Researcher: The target is a DUF1937 domain-containing protein from Halodesulfovibrio, possibly a single domain of it: MLNIYLTCPYTYSDKSICREQFDVAAQLASQVIASGELIFSPVLLGHPIILQHTSFPTTSYEEWALSAWEKIRHQAESLHSWADALLVVDLEGTSECTQVQLDIALFRKAEKPVRFVKPTHVQNQLVTLLEELKRSKLSRL

The starting nanobody is: QVQLQESGGGLVQAGGSLRLSCAASGSSVEDDVTTWYRQAPGKQREWVATMYDEDQINYASSVEGRFTLSRDNAKNTVYLQMNSLKPEDTAVYYCNLIVAYTQYWGQGTQVTVSS

In silico complex, binder last:
């Protein structure tokens, strides 16, 4: 059983874009679960929480989203040691995304696998990729 | 304890150059992953460049060809050479160092590019 850390761009300053990013992450996460593996993603934790801004009307959306996202990313730091591999959702702008670059750097420094997954044709590519990662983990034990 | 101190920021005219320094203590920059980020007012922090080693350096497309990462292991310092500066490069620049599983941030240095 693999522990998967899923990262993708998340543009909390644009509500329509961040919804699309969340939806792609959720679809990929469901496929990881269906394959019998475990998953964590800062985007999946954070997006529903950030949407609760209407419960805090004295704080601007921008202040709320920034603060919440920073705390969620901080909490997520403990999960890099839990994870066996990093999956990167390869969207437009992924290579320029601050959070993605930080996650890649952390996993590469820890000598853990980093793999990019495009949203299109995900099922076949993801199953093959997860089987490869699982074989690689077993061979290192 | 790992500590980072950025320096070298300032005011410069468009087309000019600056060299930022990130001096580290408590860790060796030779063994670490170094990243520069920048943040303009009201914007999310933007990735600029990452050095995994002297032969593996990645740049954001907005700075590639203009910015160069390097390091001086004897001084335990990483440099960001910024050439052909544009007003859109105006930001606070932060050095980040990854040591094992922990990241460390400097306090940042202001770069202002006037038109």
């Amino acid at each position: 059983m693999l522990n998967i850390y899923l990262t993708c761009p998340y543009t909390y300053s644009d509500k329509s874009i961040c919804r699309e990013q969340f939806d792609v992450a959720a679809q990929l996460a469901s496929q990881v679960i269906a394959s019998g593996e475990l998953i964590f993603s800062p985007v999946l934790l954070g997006h529903p929480i950030i949407l609760q801004h209407t419960s805090f009307p004295t704080t601007s959306y921008e202040e709320w989203a920034l603060s919440a996202w920073e705390k969620i990313r901080h909490q997520a730091e403990s999960l890099h040691s839990w994870a066996d591999a990093l999956l990167v959702v390869d969207l437009e702008g992924t290579s320029e995304c601050t959070q993605v670059q930080l996650d890649i750097a952390l996993f590469r420094k820890a000598e853990k696998p980093v793999r990019f997954v495009k949203p299109t044709h995900v099922q076949n590519q993801l199953v093959t990729l997860l089987e490869e990662l699982k074989r690689s983990k077993l061979s290192r034990l | 304890q790992v500590q980072l101190q950025e320096s070298g920021g300032g005011l410069v005219q468009a087309g000019g150059s600056l060299r930022l320094s990130c001096a580290a203590s408590g860790s060796s920059v030779e063994d670490d992953v170094t990243t520069w980020y920048r943040q303009a007012p009201g914007k999310q922090r933007e990735w600029v460049a990452t050095m995994y080693d002297e032969d593996q350096i990645n740049y954001a497309s907005s700075v590639e060809g203009r910015f160069t990462l390097s390091r001086d292991n004897a001084k335990n310092t990483v440099y960001l050479q910024m050439n052909s500066l544009k007003p859109e490069d105006t930001a606070v620049y932060y050095c980040n160092l990854i040591v094992a599983y922990t990241q460390y941030w400097g306090q940042g240095t202001q770069v202002t590019v006037s038109s």

Numbering is sequential along each chain. Where does the nanobody sit?

Modeller: On a helical surface. Its CDRs gather around target Ala105, Leu106, Arg108 and Lys109, with CDR3 extending to Glu77 and His80, while its framework meets target Glu96, Thr98 and Gln101. All structures and effects here come from computation rather than experiment.

Researcher: Take Tyr52 to Ile, Gln56 to Lys and Asn58 to Asp in CDR2. Only Tyr52 has steady contacts, against target Ala105 and Arg108.

Modeller: This variant is predicted to impair binding. No reliable pose emerges, so the cause is unclear, and the starting design remains the incumbent.

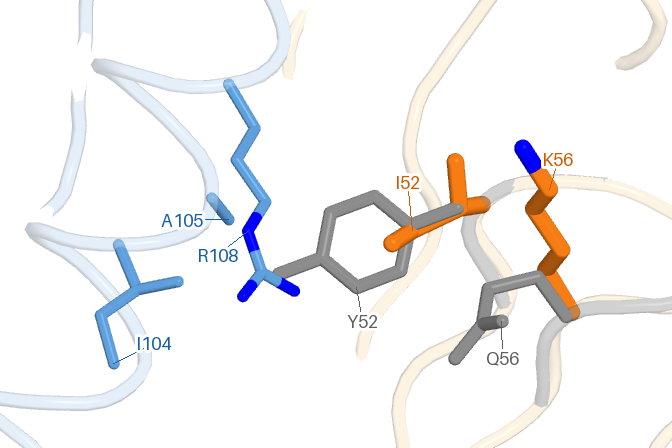
Tyr52 to Ile and Gln56 to Lys near target Ala105 and Arg108, with old side chains gray, new ones orange and target residues blue. These views use one predicted model apiece and draw its polar contacts as dashes; the text follows the consensus of the predictions, so the two can differ.

Researcher: What about Asn96 to Tyr and Tyr101 to Phe in CDR3? Asn96 grazes target Leu102, and Tyr101 rests on target His80 and Ala110.

Modeller: The pair is predicted to impair binding and is dropped. Its placement is uncertain; either the added bulk or the missing hydroxyl could matter.

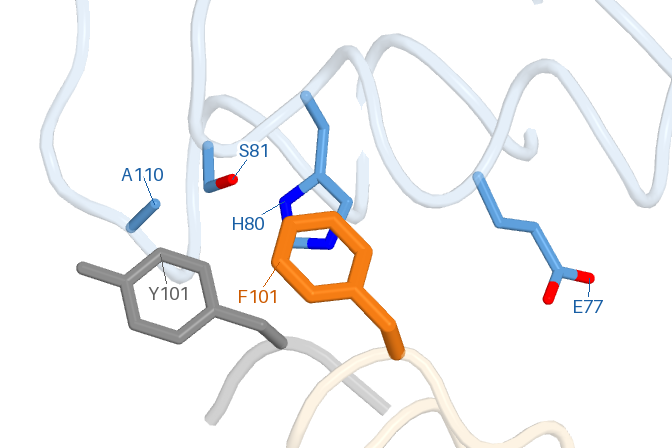
Tyr101 to Phe, overlaid on the earlier pose near target Glu77 and His80.

Researcher: And Ile98 to Val with Tyr101 to Thr? Ile98, also in CDR3, lies against target Ala105, Leu106 and Lys109.

Modeller: These are predicted to impair binding too, with no dependable pose. Both side chains shrink, which may leave the helices less well covered.

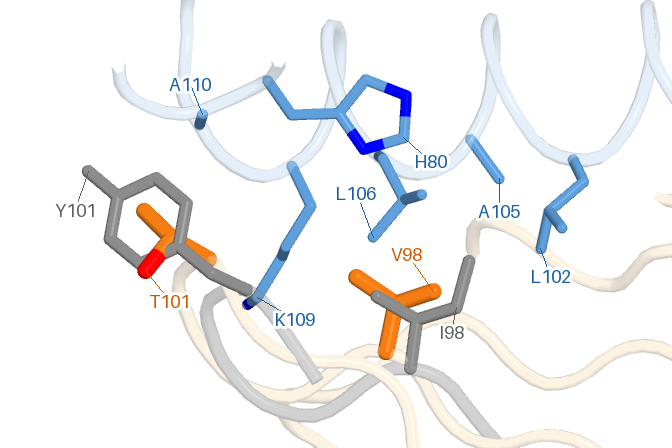
Ile98 to Val and Tyr101 to Thr beside target His80, Leu106 and Lys109.

Researcher: Suppose Tyr101 to Thr comes with Thr50 to Ser and Tyr52 to Phe. Thr50, in CDR2, only brushes target Gln101.

Modeller: Again the substitutions are predicted to impair binding. The pose is unresolved, and losing the ring at 101 is just one possible cause.

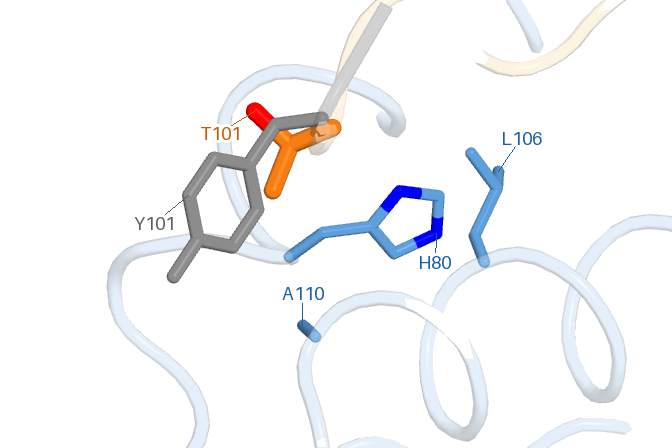
Tyr101 to Thr near target His80, Leu106 and Ala110.

Researcher: How does Asp32 to Asn fare alone? This CDR1 residue hardly reaches target Lys109.

Modeller: It is predicted to impair binding, leaving no trustworthy pose. It removes a negative charge near a lysine, but so faint a contact explains little.

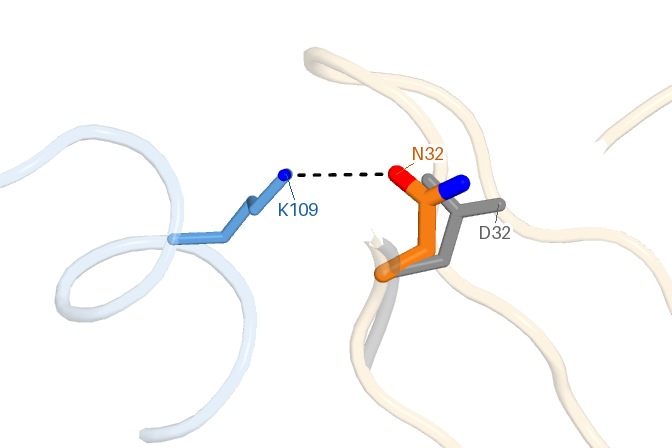
Asp32 to Asn beside target Lys109.

Researcher: Consider Asp31 to Gly, Asp32 to His and Tyr52 to Lys. The backbone of Asp31, in CDR1, hydrogen-bonds to target Lys109.

Modeller: Together they are predicted to impair binding. The docking is uncertain, though removing two acids and adding a lysine plausibly suits target Arg108 and Lys109 poorly.

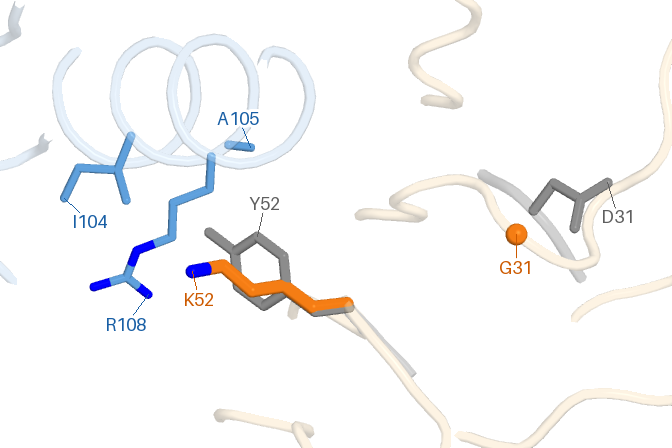
Tyr52 to Lys and Asp31 to Gly, overlaid on the earlier pose near target Ala105 and Arg108.

Researcher: What of Asp32 to Gly, Tyr52 to Phe and Ile98 to Val, all at positions facing the helix that carries target Lys109?

Modeller: The incumbent stays, since this set is predicted to impair binding. With no firm pose, I cannot separate their effects.

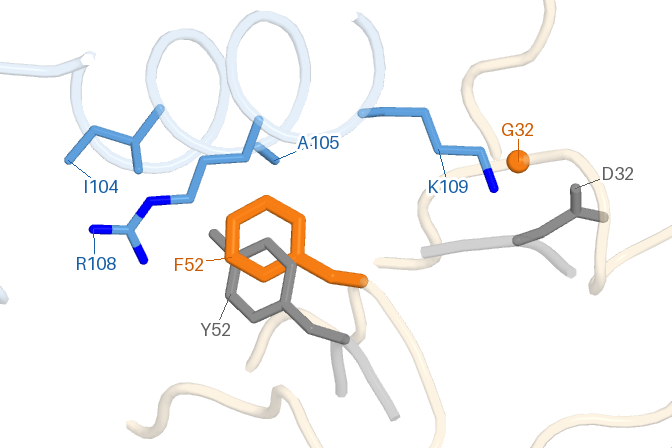
Tyr52 to Phe and Asp32 to Gly near target Ala105, Arg108 and Lys109.

Researcher: Now Val33 to Ile, Ile98 to Met and Tyr101 to Glu. Val33, in CDR1, leans on target Lys109.

Modeller: This combination is predicted to impair binding and is set aside, its pose unsettled. Glutamate may be unwelcome where a ring covered target His80.

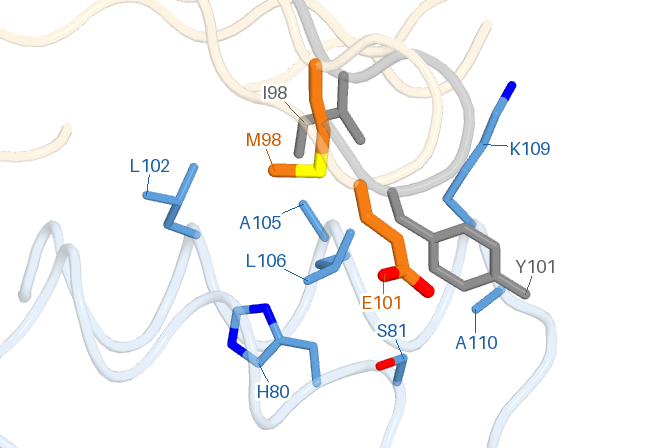
Ile98 to Met and Tyr101 to Glu near target His80, Leu106 and Lys109.

Researcher: How about Asp31 to Glu, Asn58 to Asp and Ala100 to Gly? Asp31 has its backbone bond to target Lys109, Ala100 in CDR3 grazes that lysine, and Asn58 has no steady partner.

Modeller: The variant is predicted to improve binding and becomes the incumbent. The pose shifts, and Asp58 forms a salt bridge with target Arg108. Glu31 now only skims target Lys109, and Gly100 skims target Leu106. Nanobody Gln56 and Tyr101 gain hydrogen bonds to the backbones of target Arg108 and Glu77, respectively, while framework bonds to target Glu96 and Thr98 disappear. The charge pair is an attractive explanation, but it is not isolated, and Asp58 was also in the first variant.

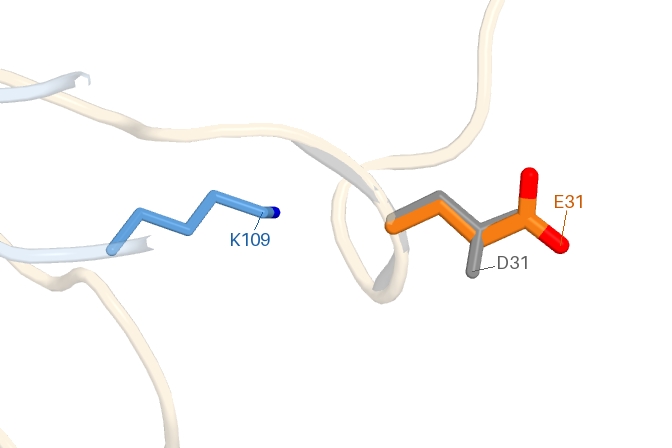
Asp31 to Glu beside target Lys109, with the old binder overlaid on the new pose.

Researcher: From there, take Asp32 to Leu and Asp58 to Arg. Asp32 still grazes target Lys109, and Asp58 holds the salt bridge.

Modeller: That is predicted to impair binding severely, so it is discarded. No credible pose remains. Arginine facing target Arg108 would probably turn attraction into repulsion, though Leu32 may contribute.

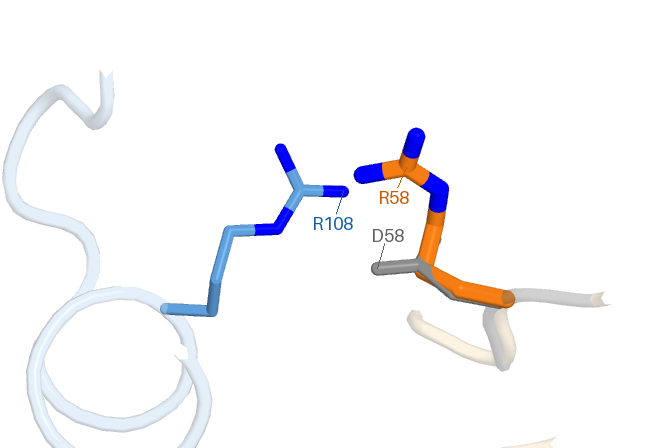
Asp58 to Arg, overlaid on the earlier pose beside target Arg108.

Researcher: And Tyr101 to Phe alone? The tyrosine now lies against target Glu77, His80 and Leu106, and bonds to the Glu77 backbone.

Modeller: Here it is predicted to impair binding, and the tyrosine stays. The pose is uncertain, but this incumbent may depend on the hydroxyl's hydrogen bond.

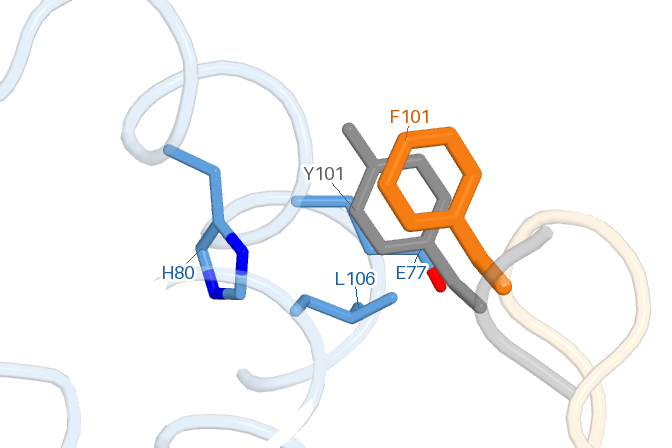
Tyr101 to Phe, overlaid on the earlier pose near target Glu77, His80 and Leu106.

Researcher: What does Val33 to Ile do alone, given the valine's contact with target Lys109?

Modeller: It is predicted to improve binding and is carried forward. Ile33 reaches target Ala105 as well as Lys109, and framework Trp47 gains a backbone-to-backbone hydrogen bond with target Ser95. The extra carbon probably fills space against the helix, a benefit that the earlier pairing with Met98 and Glu101 could have masked.

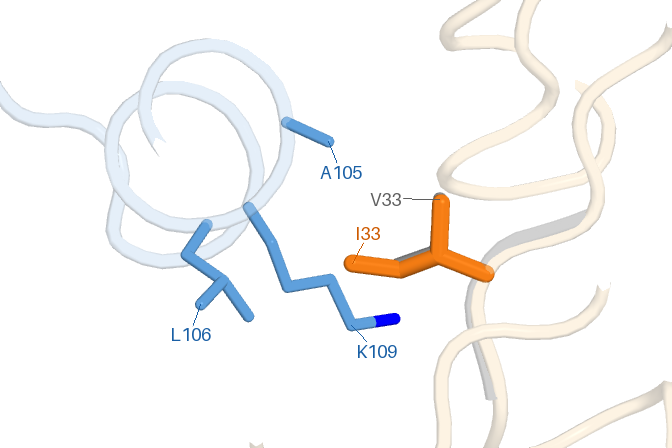
Val33 to Ile beside target Ala105, Leu106 and Lys109.

Researcher: Take Tyr52 to Ile and Gln56 to Lys on this incumbent. Tyr52 covers target Ala105, Arg108 and Lys109, with a backbone bond to Lys109; Gln56 bonds to the target Arg108 backbone.

Modeller: The pair is predicted to improve binding, giving a new incumbent. Ile52 rests on target Arg108 and Lys109, and Glu31 gains a backbone bond to that lysine. Lys56 keeps the bond to target Arg108 and also lies along it. The carbon stretches of these long target side chains may suit aliphatic partners. Both substitutions were in the first variant, so their value seems to depend on the surrounding sequence.

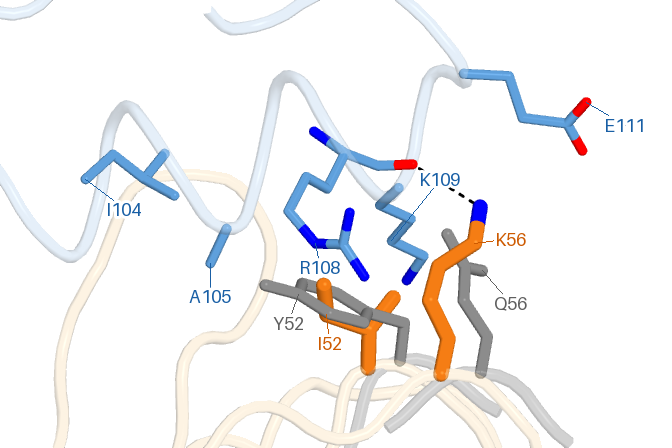
Tyr52 to Ile and Gln56 to Lys near target Arg108, Lys109 and Glu111.

Researcher: What about Ser28 to Thr, Asp32 to Asn and Tyr101 to Phe? Ser28, in CDR1, has no steady contact, Asp32 brushes target Lys109, and Tyr101 retains its packing and its bond to target Glu77.

Modeller: All three are kept, because together they are predicted to improve binding. Phe101 still covers target Glu77, His80 and Leu106, without the hydrogen bond. Thr28 has no steady partner, and Asn32 remains marginal. These contacts do not explain the gain, especially as Asn32 and Phe101 each lost ground alone in earlier designs.

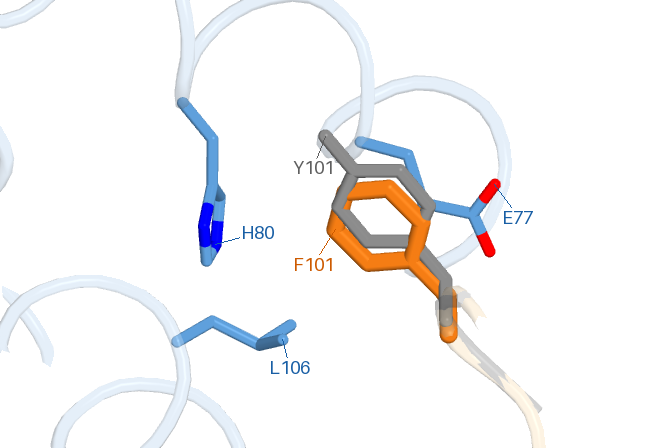
Tyr101 to Phe against target Glu77, His80 and Leu106.

Researcher: Consider Lys56 to Asn, Ile98 to Lys and Phe101 to Thr. Lys56 holds target Arg108, Ile98 now sits on target Leu102, and Phe101 has the contacts you just described.

Modeller: They are predicted to impair binding sharply and are rejected. There is no reliable pose. Shortening residue 56, putting a charge against leucine and removing the ring could each be costly.

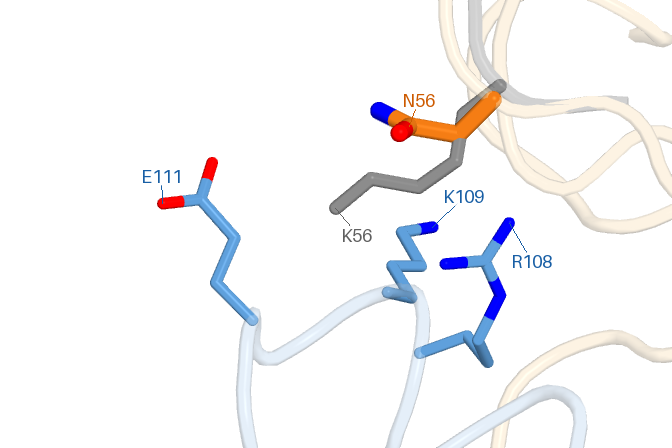
Lys56 to Asn, overlaid on the earlier pose near target Arg108, Lys109 and Glu111.

Researcher: And Ile33 to Trp with Phe101 to His? Both old residues touch target Leu106, and Ile33 also meets target Ala105 and Lys109.

Modeller: The incumbent holds, as these are predicted to impair binding greatly. The placement is unresolved; tryptophan may be too bulky, or histidine too polar.

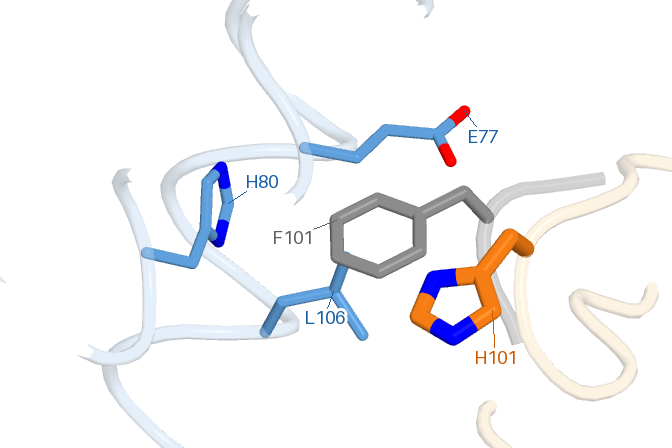
Phe101 to His, overlaid on the earlier pose near target Glu77, His80 and Leu106.

Researcher: What of Ile33 to Val, Ile98 to Leu and Gly100 to Lys? The isoleucines line the helix from target Leu102 to Lys109, and Gly100 skims target Leu106.

Modeller: This variant is predicted to impair binding heavily, with no dependable pose. It reverses the favorable substitution at 33, but reshaping 98 or adding a long, charged side chain at 100 may also matter.

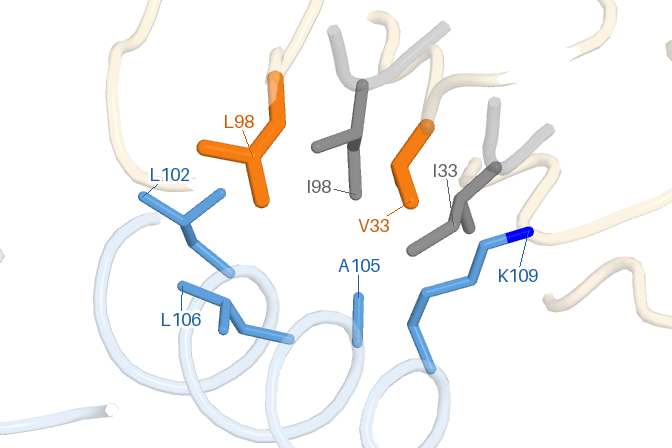
Ile33 to Val and Ile98 to Leu near target Leu102, Ala105, Leu106 and Lys109.

Researcher: Which design is best overall?

Modeller: The incumbent carrying Thr28, Glu31, Asn32, Ile33, Ile52, Lys56, Asp58, Gly100 and Phe101. It has a confidently modelled interface and is predicted to bind far better than the start: QVQLQESGGGLVQAGGSLRLSCAASGSTVEENITTWYRQAPGKQREWVATMIDEDKIDYASSVEGRFTLSRDNAKNTVYLQMNSLKPEDTAVYYCNLIVGFTQYWGQGTQVTVSS

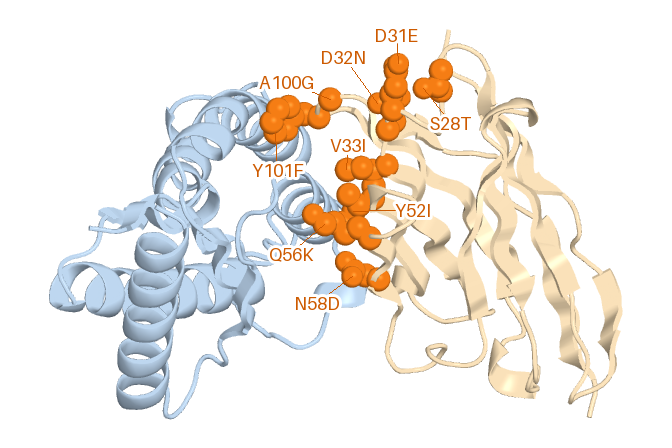
The final complex, with the target pale blue, the binder pale orange and side chains that differ from the start as orange spheres.

Researcher: So what does this target want from a binder?

Modeller: The predictions favor surrounding target Arg108 with an acid at nanobody position 58, a long hydrogen-bond donor at 56 and an aliphatic side chain at 52. They favor isoleucine at 33 against target Ala105, Leu106 and Lys109, isoleucine at 98 on target Leu102, and a tyrosine or phenylalanine ring at 101, depending on context, over target Glu77, His80 and Leu106. Nanobody Tyr37, Trp47, Gln103 and Trp105 complete the interface around target Ser95, Thr98, Gln101 and Leu102.

They disfavor positive charge at 58, 98 or 100, tryptophan at 33, and small or polar replacements at 101, although all of these came with other substitutions. Context matters throughout: several substitutions predicted to impair binding in one setting belong to the best design.